# Fitting a minibinder to a MaoC-like domain

A surface of nonpolar side chains and exposed backbone poses a double problem: a binder must cover the greasy parts while supplying hydrogen-bond partners for the peptide groups it takes away from water. Here that surface belongs to a MaoC-like domain-containing protein from Nocardiaceae. All structures and binding outcomes below come from models rather than measurements.

Target sequence: MVGAVYGPSDWMAIDQGRVDRFAEATGDRQWIHIDPQRARRGALGGTIAHGNLTLALITPMFDSLVIVTPCEQVINYGYDKIRFLTPVRVGSSIRLSAELLNVEERPSALLCSWKFSVHVDYGSKPALVARKLQLFVPET

Starting 80-residue minibinder: SLTKAGILLLLAQIIKPRKGSNMSKVDRDFQGIESEKDFERFLRKHVDTDEFRKFLRRNGIRSAEEARRDFERDKKRFFR

Here is the predicted structure of the unmutated complex.
């Protein structure tokens, strides 16, 4: 099980509307995310997704890779490390690969460590790499 | 507390890959273990392969003998 690789997921399209809604929800309205006309004139040639939006989208992409049987709880225990490596341009698609790095027993639970790699459809280098901790509390 | 193989078996019962996952054959077959008979079949199929030795190493299990002892110790927590 340790070293098992799940995915890649199907491609998920990143459009301006999703980025705008994330900007509204978080208050992060930097022009590089929400002003396509200004961003077109800039170095990136268009708007980019927030790094934190890409991170948040790991959850639905991971849910597409695995079925979790009924658990009492599945807890987001946190991240050990997050690196935003390349920008995600609006109009591109992303997908997830997940590797199980470790599993440990906890009282009435399993603690799993994951390596998540998010790729963009126009490059070979990942846009984001993260190490996530999840706690699985099985039904009694 | 569970043994190393017992932890892996519990995890395999909780998390299943969706159809079309790009897993190794050893990992897929391990995740399909639902009975003592399945475990014995898994060992017969894989015990002499390099892939299984790598699987054990990745999971901190020193040998097939340790895996079998771990399974015997924990099996009543999973299989009835």
């Amino acid at each position: 099980m340790v070293g098992a690789v799940y995915g890649p997921s199907d491609w998920m399209a990143i459009d301006q509307g999703r980025v705008d809604r994330f900007a509204e929800a978080t208050g992060d309205r930097q022009w590089i995310h929400i002003d396509p006309q200004r961003a077109r004139r800039g170095a990136l040639g268009g708007t980019i997704a927030h790094g934190n939006l890409t991170l948040a989208l790991i959850t639905p992409m991971f849910d597409s890779l695995v079925i979790v049987t009924p658990c009492e709880q599945v807890i987001n225990y946190g991240y050990d490390k997050i690196r935003f490596l390349t920008p995600v341009r609006v109009g591109s698609s992303i997908r997830l690969s997940a590797e199980l790095l470790n599993v440990e027993e906890r009282p009435s639970a399993l603690l799993c460590s994951w390596k998540f790699s998010v790729h963009v459809d126009y490059g070979s280098k990942p846009a984001l790499v993260a190490r996530k901790l999840q706690l699985f509390v099985p039904e009694t | 507390s569970l043994t190393k193989a017992g932890i892996l078996l519990l995890l395999a019962q909780i998390i299943k890959p969706r159809k079309g996952s790009n897993m190794s054959k050893v990992d897929r077959d391990f995740q399909g273990i639902e009975s003592e008979k399945d475990f014995e079949r898994f060992l017969r199929k894989h015990v002499d392969t390099d892939e299984f030795r790598k699987f054990l190493r990745r999971n901190g299990i020193r040998s097939a003998e340790e895996a079998r002892r771990d399974f015997e110790r924990d099996k009543k927590r999973f299989f009835r």

In the starting model, the binder's first helix lies across target Val103, Leu110 and Phe136. A short strand and loop follow target residues Leu65 to Thr69, while the second and fourth helices meet the target's N-terminus. Each variant carries mutations in the binder and is compared with the parent, the best design so far.

## Around the target's N-terminus

Asn59 to Trp, in the fourth helix, is predicted to bind far worse. Asparagine rests against target Val2 and hydrogen-bonds to its backbone. Tryptophan gives this up to reach target Leu100 and Val103, while binder Leu8 and Leu11 lose contact with target Met1. The large ring probably disrupts the existing fit.

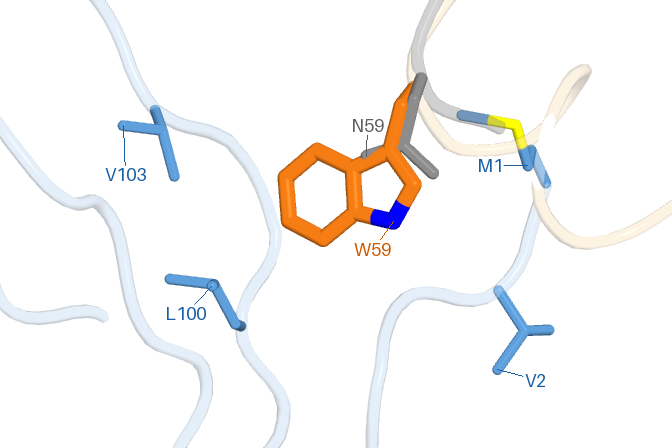
Asn59 to Trp near target Met1, Val2, Leu100 and Val103, with the old side chain gray, the new one orange and target residues blue. Only one of the repeated predictions is pictured each time, with dashes for its possible hydrogen bonds; the description keeps to bonds found in a majority of the models.

Ser1 to Pro, at the binder's tip, together with Phe55 to Gly, in the fourth helix, underperforms in silico. Before and after, these positions only graze target Glu105 and Met1, respectively. Met1 gains binder Asn59 as a neighbor but loses Leu11 and Gln31. Glycine may loosen the helix, though either mutation could be responsible.

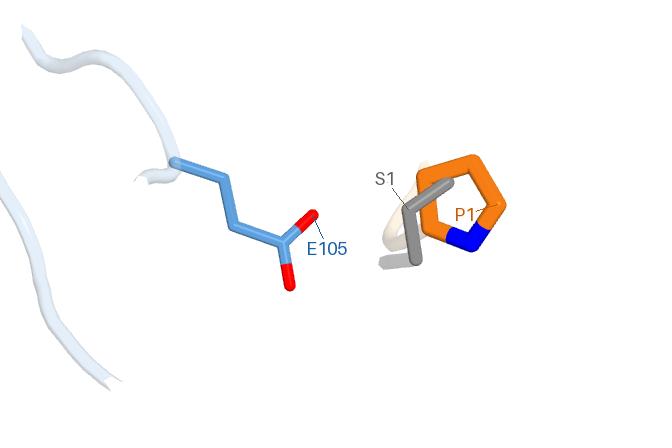
Ser1 to Pro beside target Glu105.

Gln31 to Asn, in the second helix, leaves the prediction essentially unchanged. The shorter amide still touches target Met1 but no longer hydrogen-bonds to target Tyr6, suggesting that this bond contributes little. The starting design remains the parent.

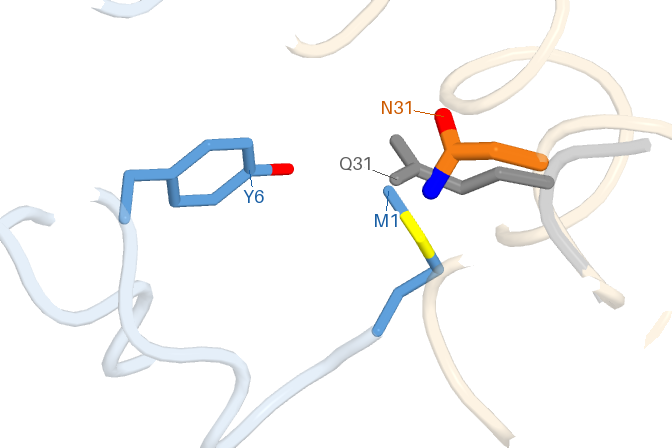
Gln31 to Asn with target Met1 and Tyr6.

## The first helix and its flanks

Leu2 to Arg, just before the first helix, and Leu8 to Phe, within it, together come out far behind in the prediction. In the parent, Leu2 lies against target Glu105 and bonds to it through the backbone, while Leu8 touches target Met1. The variant has no reliably modelled placement, so its contacts cannot explain the result.

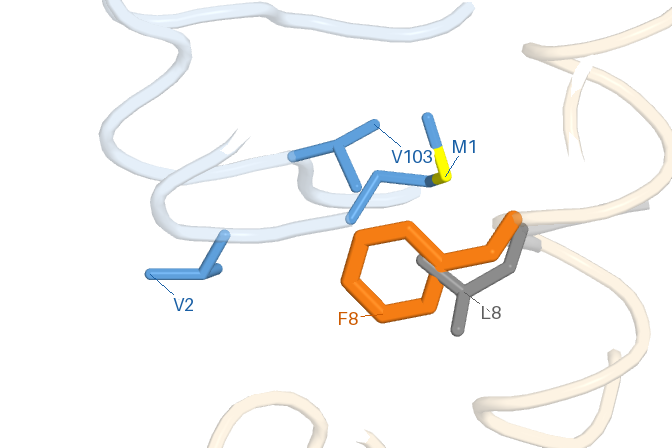
Leu8 to Phe near target Met1, Val2 and Val103.

Ile7 to Trp, in the same helix, with Lys16 to Trp, in the strand, is strongly disfavored by the calculation. Ile7 normally covers target Val103 and Glu105, and Lys16 pairs backbone to backbone with target Ile67. The model cannot settle on a bound arrangement. Crowding is plausible, but cannot be assigned to either ring.

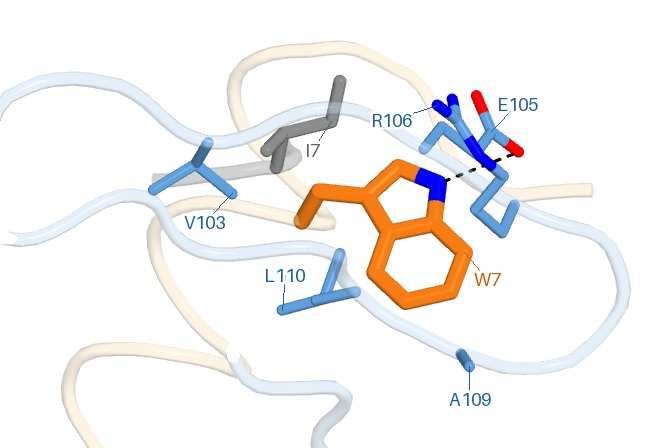
Ile7 to Trp near target Val103, Glu105 and Leu110.

## The fourth helix and other contacts

Arg58 to Leu has no clear predicted effect. Arginine, in the fourth helix, touches target Val2 and Gly3 and hydrogen-bonds to the Val2 backbone. Leucine keeps only the nonpolar contact with Val2, while binder Phe55 settles against target Met1. Charge seems dispensable here, but the mutation is not retained.

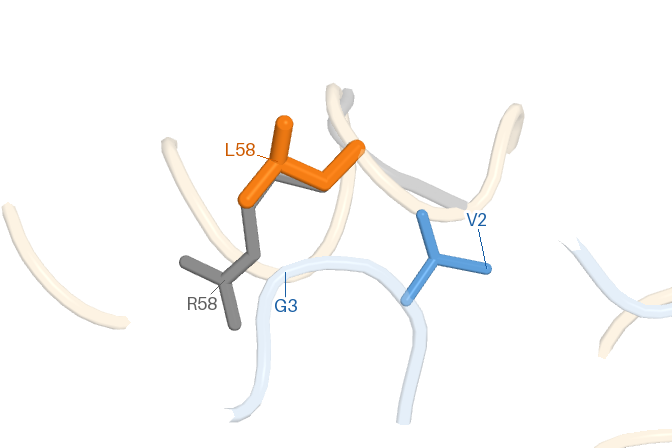
Arg58 to Leu beside target Val2 and Gly3.

For Asn59 to Glu, the predicted effect is strongly negative. Glutamate keeps asparagine's interactions with target Val2 and adds a hydrogen bond to the target Met1 backbone, while binder Arg77 gains a salt bridge to target Glu105. However, binder Asp27 loses its hold on target Met1 and Ala4. Partly burying a carboxylate may cost more than the new bonds repay. Taken with the tryptophan result, this suggests that position 59 suits a compact, neutral side chain.

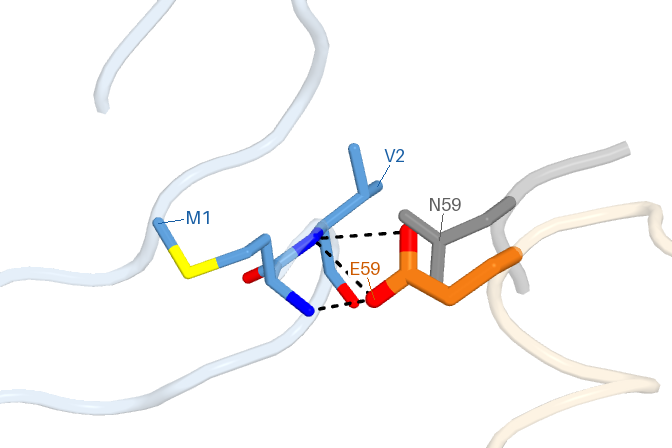
Asn59 to Glu with target Met1 and Val2.

Combining Lys16 to Arg in the strand with Phe55 to Tyr in the fourth helix gives a variant predicted to bind much worse. Arginine preserves the backbone pairing with target Ile67. Tyrosine moves closer to target Met1 than phenylalanine and hydrogen-bonds to its backbone. These apparently helpful contacts do not account for the decline.

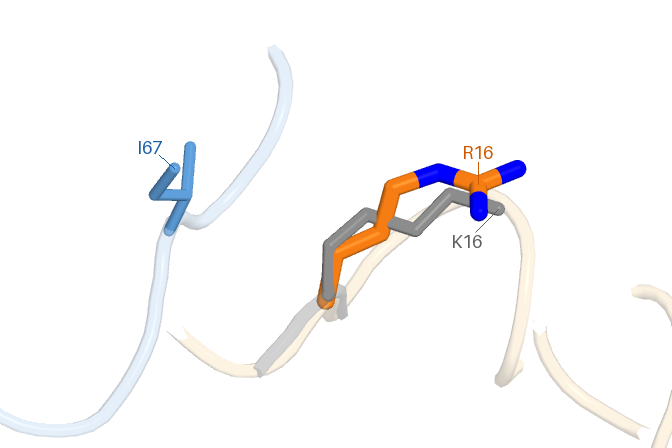
Lys16 to Arg beside target Ile67.

Ala12 to Leu, in the first helix, underperforms badly in silico. Alanine only brushes target Met1, and with leucine the model finds no dependable complex. A position with little target contact may still lack room, perhaps because of the binder's own fold.

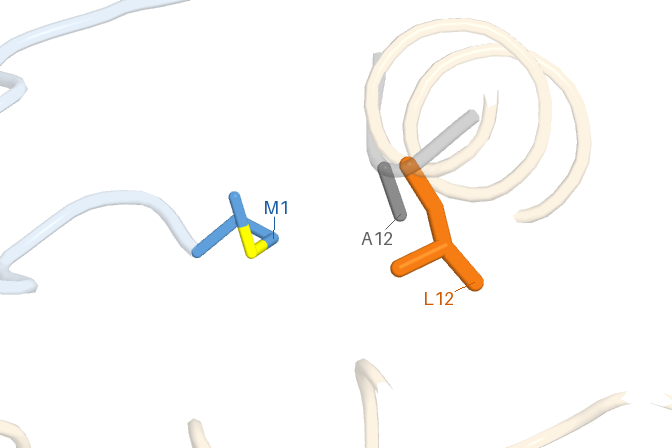
Ala12 to Leu near target Met1.

## Along the strand and loop

Ser21 to Thr, in the loop after the strand, comes out ahead in the prediction. Serine merely skims target Val5, Tyr6 and Gly7. Threonine nestles against target Tyr6 and Leu65 and hydrogen-bonds to the Leu65 backbone. Its extra methyl group probably fills a small nonpolar space while the hydroxyl serves the exposed backbone. This variant becomes the parent.

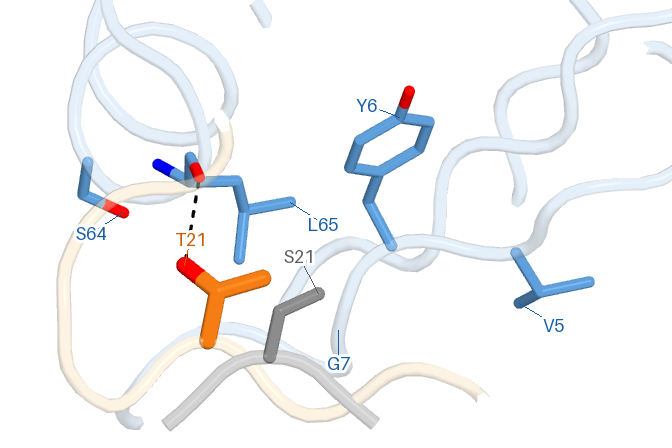
Ser21 to Thr among target Val5, Tyr6, Gly7 and Leu65.

Ile14 to Met, where the first helix meets the strand, is disfavored by the calculation. Isoleucine touches target Phe136 and anchors its backbone to target Thr69. Methionine extends to target Val137 and Pro138, but the hydrogen bonds from binder positions 13 and 14 to Thr69 disappear. Its longer reach seems to come at the expense of backbone alignment.

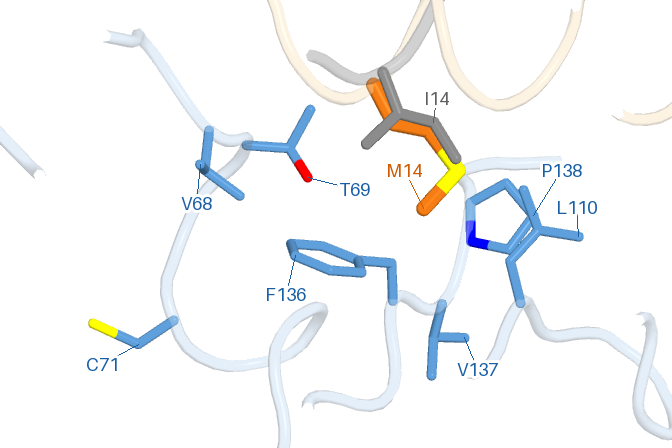
Ile14 to Met near target Thr69, Phe136, Val137 and Pro138.

Gln13 to Asn and Ile15 to Met, on either side of that residue, are together predicted to bind worse. Methionine keeps isoleucine's contacts with target Val66, Trp114 and Phe136 and adds Tyr6. Position 13 loses its backbone hydrogen bond to target Thr69, and binder Ile14 loses part of its own bonding there. The Thr69 anchor may again be the cause, though the mutations cannot be separated.

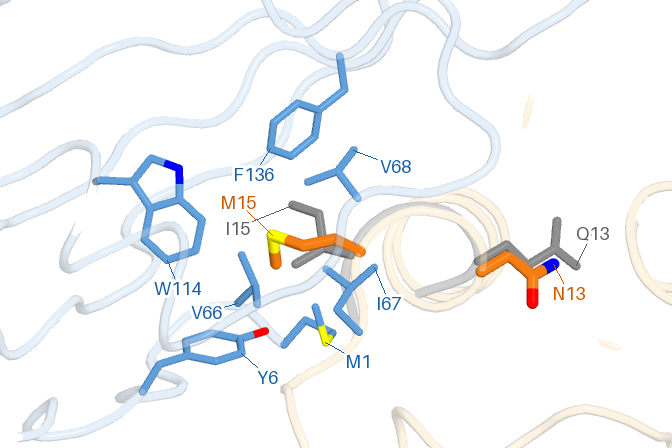
Ile15 to Met and Gln13 to Asn, with target Tyr6, Val66, Trp114 and Phe136.

With Met23 to Glu, in the loop, the predicted effect is negative. Methionine lies against target Tyr6, whereas glutamate makes only glancing contact with target Val5 and Gly7. Binder Thr21 and Gln31 also lose their packing against Tyr6, although Asn22 moves in. A charged group is probably a poor cover for this aromatic ring.

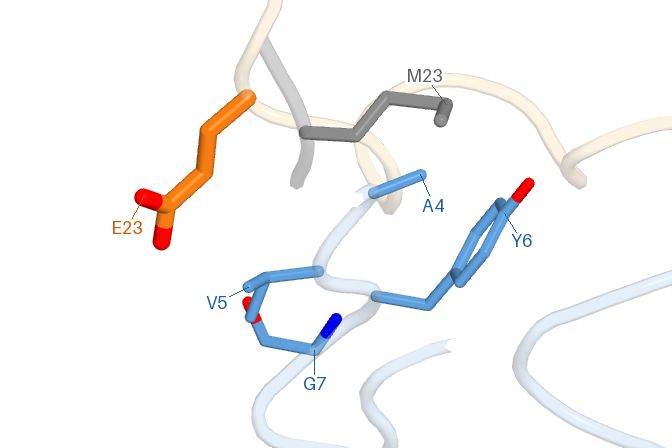
Met23 to Glu near target Val5, Tyr6 and Gly7.

## Across the helices and loop

Lys4 to Arg, early in the first helix, performs about like the parent in silico. Lysine has no lasting target contact, while arginine hydrogen-bonds to the backbone of target Val103. Such a peripheral bond may do little more than replace one to water, and the parent stays.

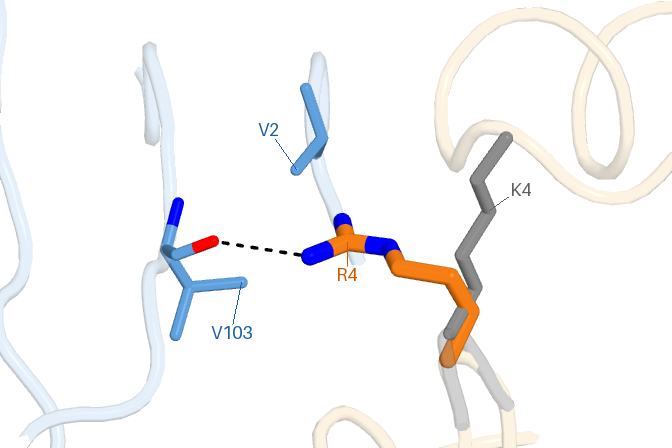
Lys4 to Arg near target Val2 and Val103.

Ile14 to Val, paired with Arg77 to Lys in the fifth helix, comes out behind in the prediction. Valine keeps the backbone pairing with target Thr69 and contact with Phe136, and adds target Cys71 and Pro138. However, some hydrogen bonding to Thr69 is lost, and binder Ile15 leaves target Trp114, as with methionine at 14. Position 77 has no stable target contact either way. Isoleucine's shape may matter, although the lysine could also contribute.

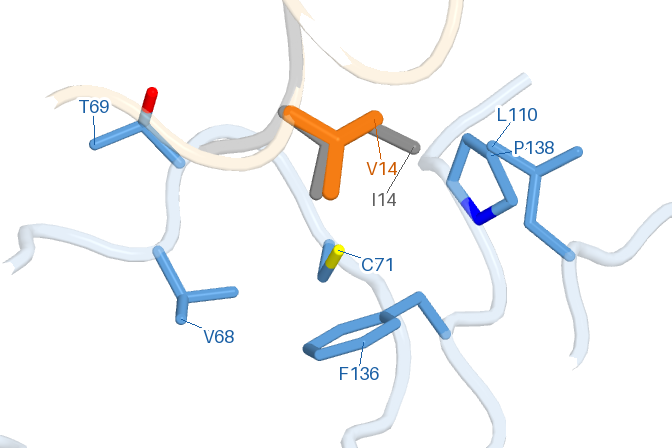
Ile14 to Val near target Thr69, Cys71, Phe136 and Pro138.

Thr21 to Phe underperforms in silico. The ring touches target Gly7, Ser64 and Leu65 but gives up threonine's contact with Tyr6 and its bond to the Leu65 backbone. Neighboring binder Asn22 loses its backbone pairing with target Gly7. Considered alongside serine, this suggests the site wants a hydroxyl with a little nonpolar bulk.

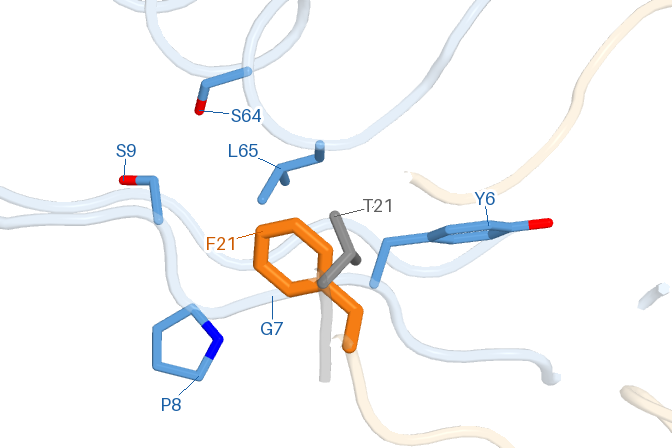
Thr21 to Phe near target Tyr6, Gly7, Ser64 and Leu65.

Gln31 to His in the second helix, together with Asp70 to Met in the fifth, is favored by the calculation. Histidine preserves glutamine's contacts with target Met1 and Tyr6, including the Tyr6 hydrogen bond, while neither residue at 70 steadily engages the target. Binder Leu11 gains target Leu100 and Arg58 bonds to the target Gly3 backbone, though Arg18 loses its bond to target Val66. A more rigid side chain at 31 or a steadier fifth helix might help, but neither mutation is tested alone. Both pass into the new parent.

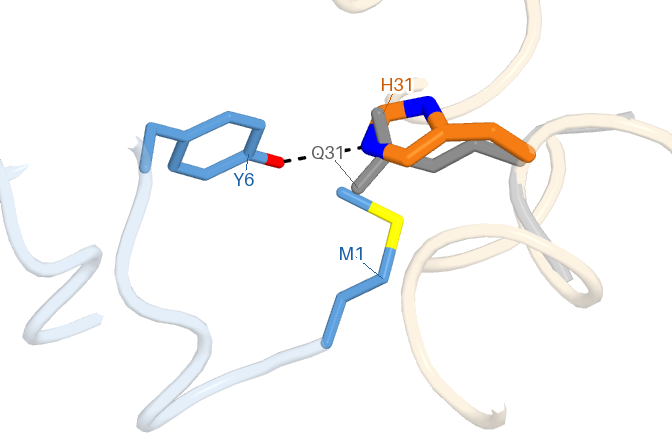
Gln31 to His with target Met1 and Tyr6.

Arg18 to Trp, at the start of the loop, is predicted to bind worse. Tryptophan retains arginine's contacts along target Asp63 to Ile67 and adds a bond to the Val66 backbone. The losses lie elsewhere: binder Gln13, Ile15 and Arg58 give up interactions with target Thr69, Val66 and Gly3, respectively. The rigid ring may shift the whole binder slightly.

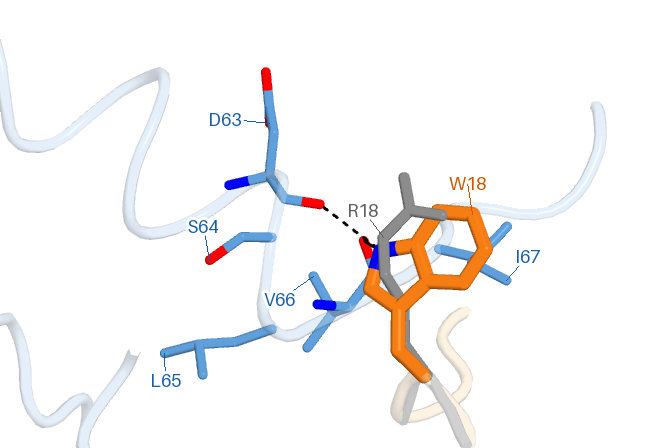
Arg18 to Trp along target Asp63, Ser64, Leu65, Val66 and Ile67.

## The assembled interface

The best design overall carries Ser21 to Thr, Gln31 to His and Asp70 to Met. It is predicted to bind far better than the starting design, with a confidently modelled interface.

Final sequence: SLTKAGILLLLAQIIKPRKGTNMSKVDRDFHGIESEKDFERFLRKHVDTDEFRKFLRRNGIRSAEEARRMFERDKKRFFR

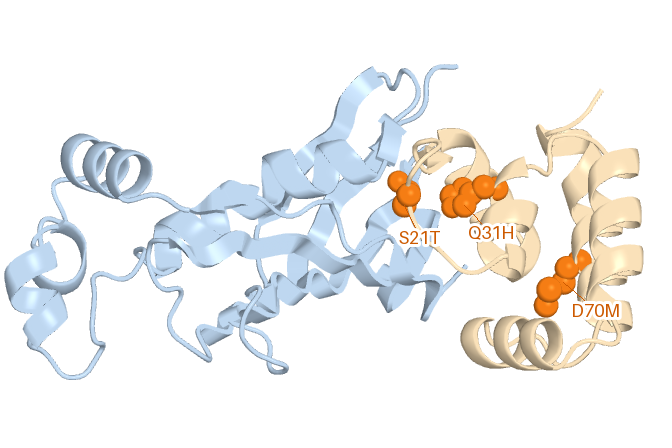
The final complex, with the target pale blue, the binder pale orange and side chains that differ from the start as orange spheres.

The predictions favor a binder whose backbone stays paired with target Leu65, Ile67 and Thr69, supported by isoleucine at binder position 14 and arginine at 18. Aliphatic side chains at binder positions 7, 10, 11 and 15 cover the patch formed by target Val66, Val103, Leu110 and Phe136. Around target Tyr6, the models prefer threonine at binder position 21 and nonpolar methionine at 23, with histidine at 31 favored in combination with methionine at 70. Against the target's N-terminus, they prefer compact, neutral asparagine at binder position 59, while 58 accepts arginine or leucine.

The calculations argue against extra bulk at binder position 12, large rings at 18, 21 and 59, and carboxylates at 23 and 59. They also caution against gaining a local contact at the cost of backbone bonding to target Thr69.